# Fitting a minibinder to a charged helical surface

How does a binder grip a surface crowded with charged side chains that water already solvates well? That is the problem posed by this site on a TetR family transcriptional regulator from Actinomycetota, where acidic and basic residues share helices with a few leucines. Every structure and outcome here is a computed prediction, with no binding measurement behind it.

Target sequence: MAATDARTLRADAQLNRDRLLEAAAEAFAQEGSDASLKGIAAQAGVGIATLYRRFPTREDLIEATYRNETARLCDSADLLLESLDPVTALRTWMDHFVDYMHTKHGMSDALPSILSAREGLRPASRTMLRDAVQTLLTAGAQRATLRESLAANDVLMALGGITLIAGAEHERDLTTRLLDLLMDGLLPR

Starting minibinder, 91 residues: METEEEYEERVLRRFRFLRWLYRLLRRKAKYEPKNNPELRREFRKVIRELRRNAKAVEKHPGNPEFKKRYIKLSKEAIKEMEELLEEHKKR

Each variant makes one substitution in the working design, the best binder so far, and is compared with it.

## Around helices 2 and 3 and the loops

What happens when binder Arg69, which forms a salt bridge with target Asp12 and a hydrogen bond with Asn16, changes to Glu? The modelled interaction holds steady, and Arg stays. The glutamate lies against Asp12 despite their like charges, suggesting that the original pairing contributes little.

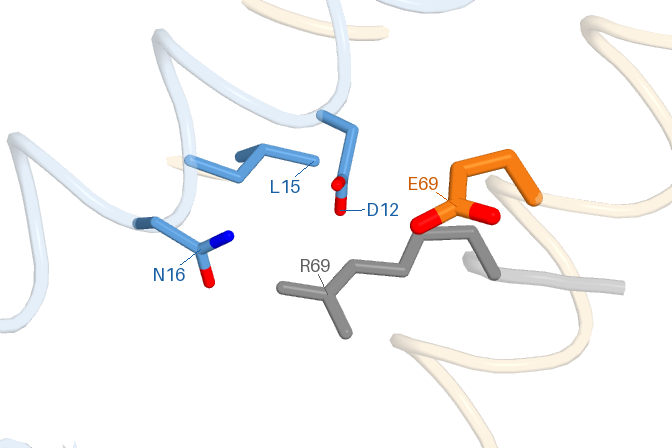
Arg69 to Glu, with the old side chain gray, the new one orange, and target Asp12, Leu15 and Asn16 blue. Only one of the repeated predictions is pictured each time, with dashes for its possible hydrogen bonds; some don't hold up in repeat predictions, and the text doesn't count them.

Binder Asn63, in a loop, grazes target Thr4 and Thr8; what does Asn63 to Asp do? Predicted strength is much the same, so Asn remains. Asp rests on Thr4 and pairs with target Arg7, while binder Arg26 loses its salt bridge to target Glu26.

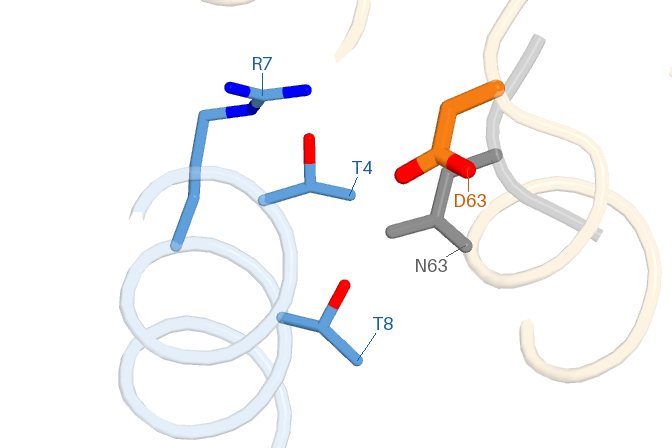
Asn63 to Asp beside target Thr4, Arg7 and Thr8.

What about Glu76 to Trp, where the binder's glutamate pairs with target Arg19? The modelled interaction is about as strong, and Glu is kept. Trp finds no lasting contact, so this salt bridge appears dispensable.

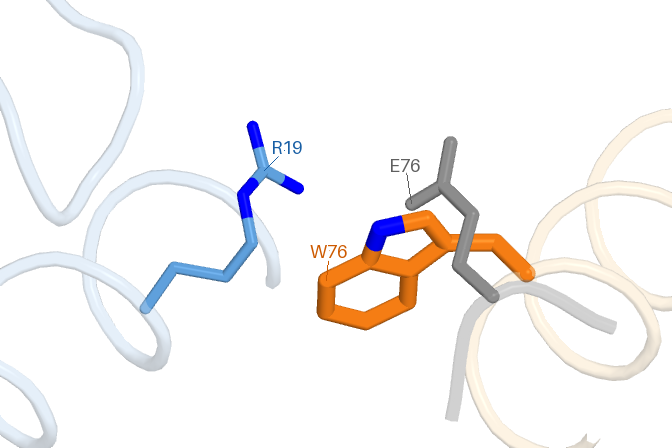
Glu76 to Trp near target Arg19.

Binder Lys45, on helix 2, has no regular partner on the target; how does Lys45 to Tyr fare? The prediction is level, and the variant is set aside. Tyr reaches target Leu80 and several contacts rearrange elsewhere, without evident net benefit.

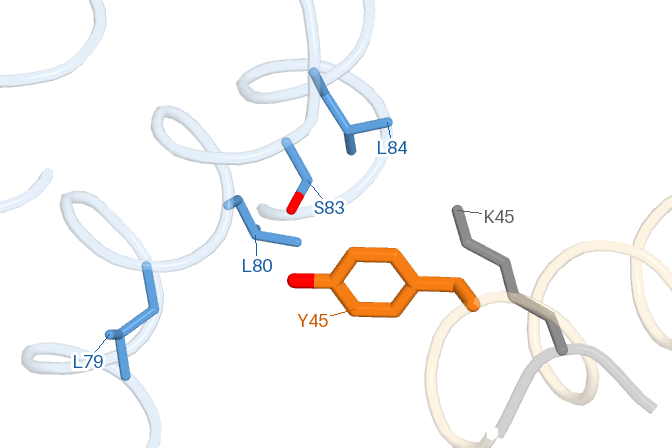
Lys45 to Tyr with target Leu79, Leu80, Ser83 and Leu84.

What follows from Glu32 to Gln, at a binder loop position that does not consistently meet the target? The modelled interaction is essentially unchanged, and Glu stays. Gln also lacks a partner, which probably explains the tie.

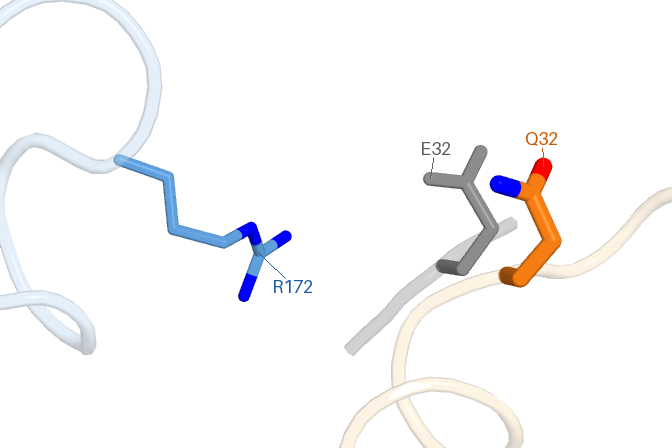
Glu32 to Gln with target Arg172.

## Along helix 1

Binder Arg14 forms a salt bridge with target Glu82; what does Arg14 to Asn do? The modelled interaction gets weaker, so Arg is retained. Asn only brushes target Leu79 and probably lacks both the reach and the charge to engage Glu82. Binder Arg26 also parts from target Glu26, though that has happened in other variants without penalty.

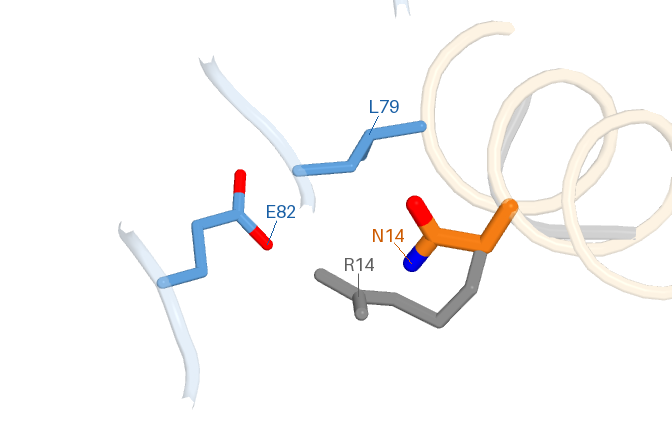
Arg14 to Asn beside target Leu79 and Glu82.

How does Arg23 to Lys fare, where the binder's arginine lies against target Glu22 and pairs with Glu69? It weakens the modelled interaction and is dropped. Lys keeps the salt bridge but loses the packing against Glu22, while binder Asn63 settles onto target Thr4. Positive charge alone seems insufficient, and arginine's broad, flat end may be what matters.

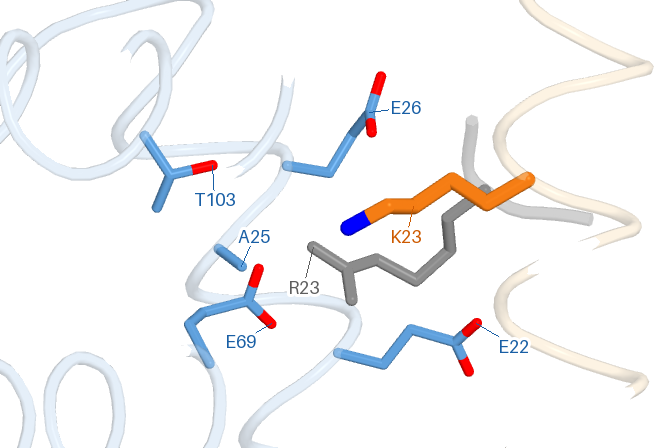
Arg23 to Lys among target Glu22, Glu26 and Glu69.

Binder Glu5 pairs with target Arg10; what comes of Glu5 to Asp? Predicted binding hardly moves, and Glu remains. The shorter acid pairs with target Arg7 instead, apparently an even trade.

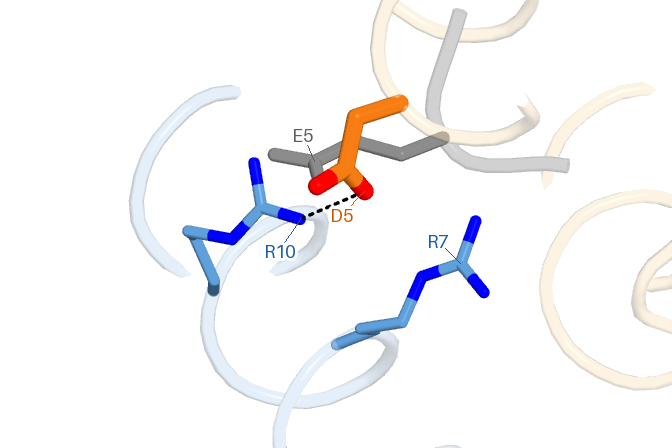
Glu5 to Asp with target Arg7 and Arg10.

What about Phe17 to Met, where the binder's ring covers target Ser76, Leu79 and Leu80? The two are comparable in the model, so Phe stays. Met contacts target Asp75, Ser76 and Leu79, suggesting that a flexible hydrophobic chain can also serve this patch.

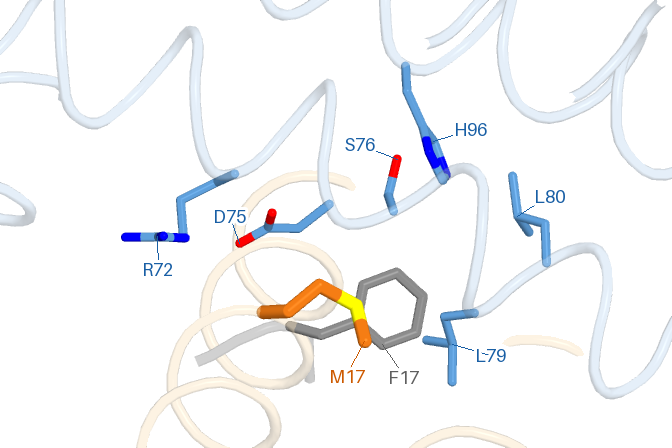
Phe17 to Met with target Asp75, Ser76, Leu79 and Leu80.

Binder Trp20 sits against target Arg72, Leu73 and His96; what does Trp20 to Tyr do? The modelled interaction gets much stronger, and this variant becomes the working design. Tyr contacts target Arg72, Ser76 and His96. Binder Arg27 gains a hydrogen bond to the backbone of target Asp99, while binder Arg26 loses its salt bridge. The smaller ring may let the helix seat more comfortably, though the contacts do not fully explain so large a gain.

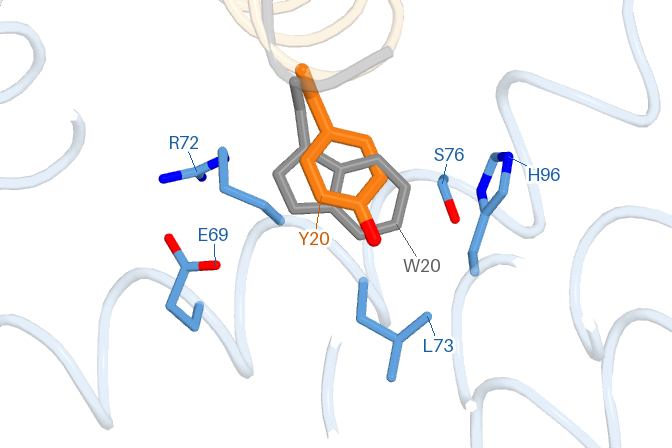
Trp20 to Tyr with target Arg72, Leu73, Ser76 and His96.

What follows from Tyr31 to Arg, where the binder's tyrosine leans on target Arg172? A stronger modelled interaction results, and Arg31 joins Tyr20 in the working design. The new side chain still touches Arg172 and adds a salt bridge to target Asp99, which plausibly outweighs the repulsion between the arginines.

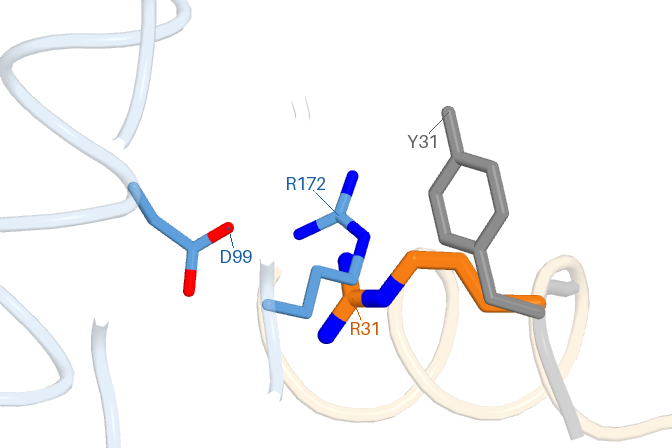
Tyr31 to Arg with target Asp99 and Arg172.

Binder Arg19 lies against target Glu22 in a salt bridge; how does Arg19 to Trp fare? Predicted strength stays level, and Arg is kept. Trp hydrogen bonds to Glu22 and rests on the target's own Arg19. Elsewhere, gains and losses may cancel: binder Arg27, for example, exchanges target Asp99 for Glu69.

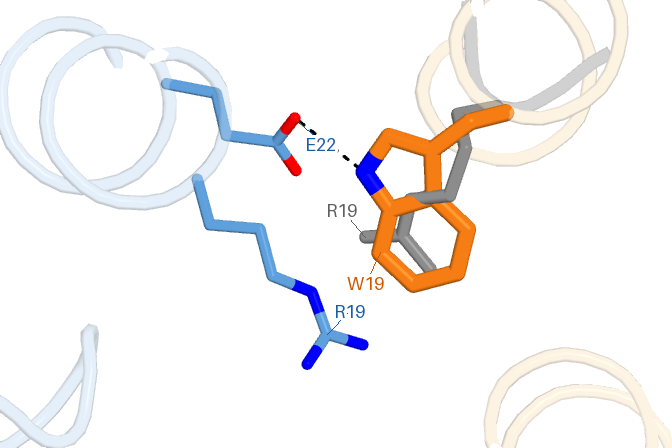
Binder Arg19 to Trp beside target Arg19 and Glu22.

## Facing the target's N-terminal end

What does Asn63 to Ser do, where the binder's loop skims target Thr4 and Thr8? It leaves the modelled interaction about the same and is not adopted. Ser makes only glancing contact with target Thr4 and Arg7.

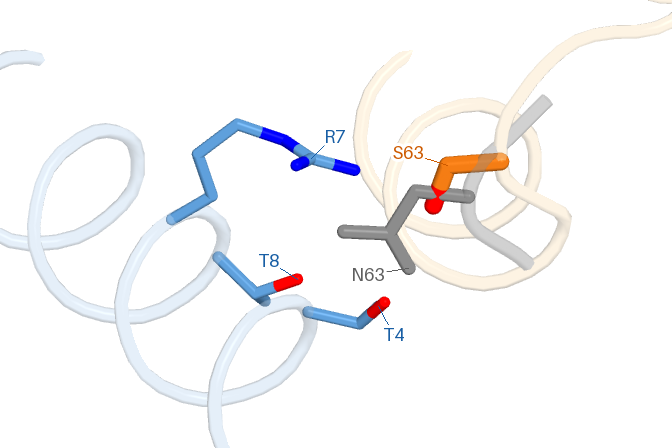
Asn63 to Ser near target Thr4, Arg7 and Thr8.

Binder Glu4 just reaches target Arg7; what comes of Glu4 to Leu? The prediction scarcely changes, so Glu stays. Leu touches Arg7 just as lightly, probably too little for its chemistry to count.

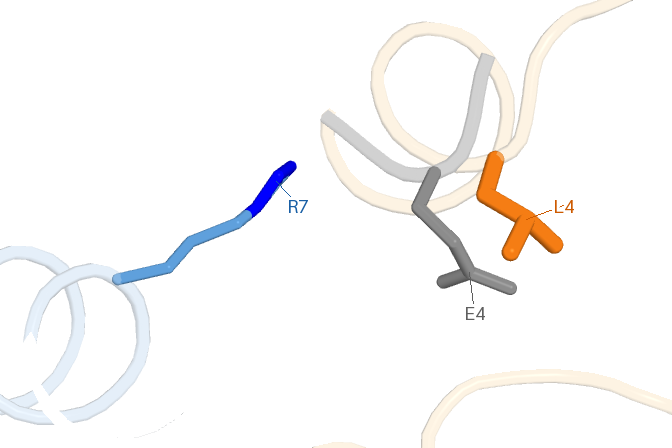
Glu4 to Leu near target Arg7.

How about Glu65 to Gln, where the binder's helix 3 meets target Thr8? The modelled interaction is neither stronger nor weaker, and Glu remains. Gln preserves the contact, which seems not to need a charge.

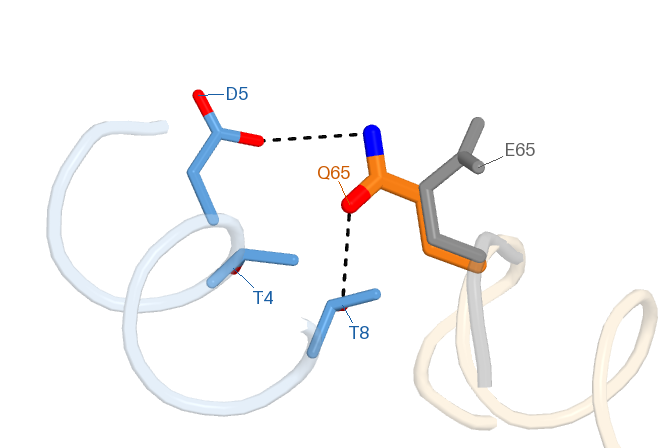
Glu65 to Gln with target Thr4, Asp5 and Thr8.

## The middle of helix 1

Binder Tyr20 now lies against target Arg72, Leu73 and His96; what does Tyr20 to Ile do? The modelled interaction gets much weaker, so Tyr is retained. The binder shifts, and Ile meets target Ser76, Leu79, Leu80 and His96. Binder Arg14 and Arg16 lose their salt bridges to target Glu82 and Asp18, although binder Arg13 picks up Glu82. Both Trp and Tyr lie against Arg72, so a flat ring may hold the helix in a position that a short, branched chain cannot.

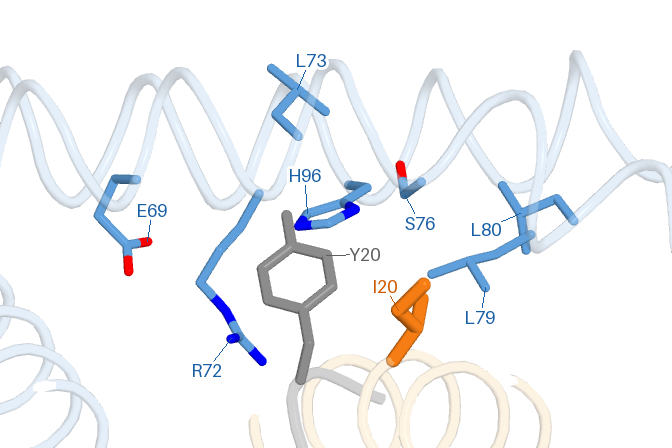
Tyr20 to Ile with target Arg72, Leu73, Ser76, Leu79, Leu80 and His96.

Binder Arg23 now touches target Glu22 and pairs with Glu26 and Glu69; how does Arg23 to Tyr fare? The modelled interaction strengthens, and the substitution is carried forward. Tyr lies against all three glutamates and hydrogen bonds to Glu69. Elsewhere, binder Arg14 gains a hydrogen bond to target Ser83, while binder Arg19 and Arg27 each lose a salt bridge. Taken with the Lys variant, this suggests that a broad side chain able to donate a hydrogen bond matters more here than charge.

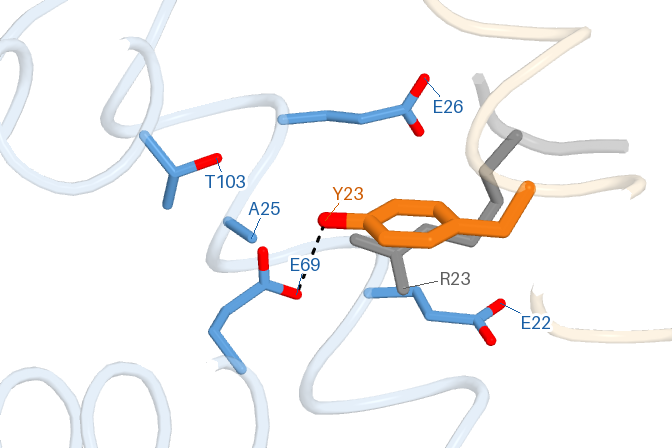
Arg23 to Tyr among target Glu22, Glu26 and Glu69.

## The interface as a whole

The best design combines Trp20 to Tyr, Tyr31 to Arg and Arg23 to Tyr, and its modelled interaction is much stronger than that of the start.

Its sequence: METEEEYEERVLRRFRFLRYLYYLLRRKAKREPKNNPELRREFRKVIRELRRNAKAVEKHPGNPEFKKRYIKLSKEAIKEMEELLEEHKKR

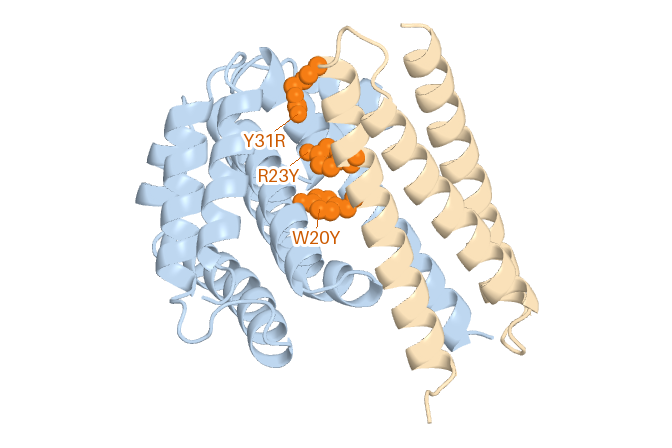
The whole complex, with the target pale blue, the binder pale orange and the substituted side chains as orange spheres.

The predictions favor an interface carried by binder helix 1. Position 20 does best with tyrosine's single ring against target Arg72, and position 23 with a broad hydrogen bond donor across target Glu22, Glu26 and Glu69. On either side, long, positive side chains at 14 and 31 reach target Glu82 and Asp99. Position 17 accepts either hydrophobic residue tried, Phe or Met, beside target Leu79.

They disfavor a short, neutral residue at 14, lysine at 23, and either bulky tryptophan or branched isoleucine at 20. The substitutions tried in the loops, in helices 2 and 3 and at the start of helix 1 make little predicted difference, even when they make or break a salt bridge.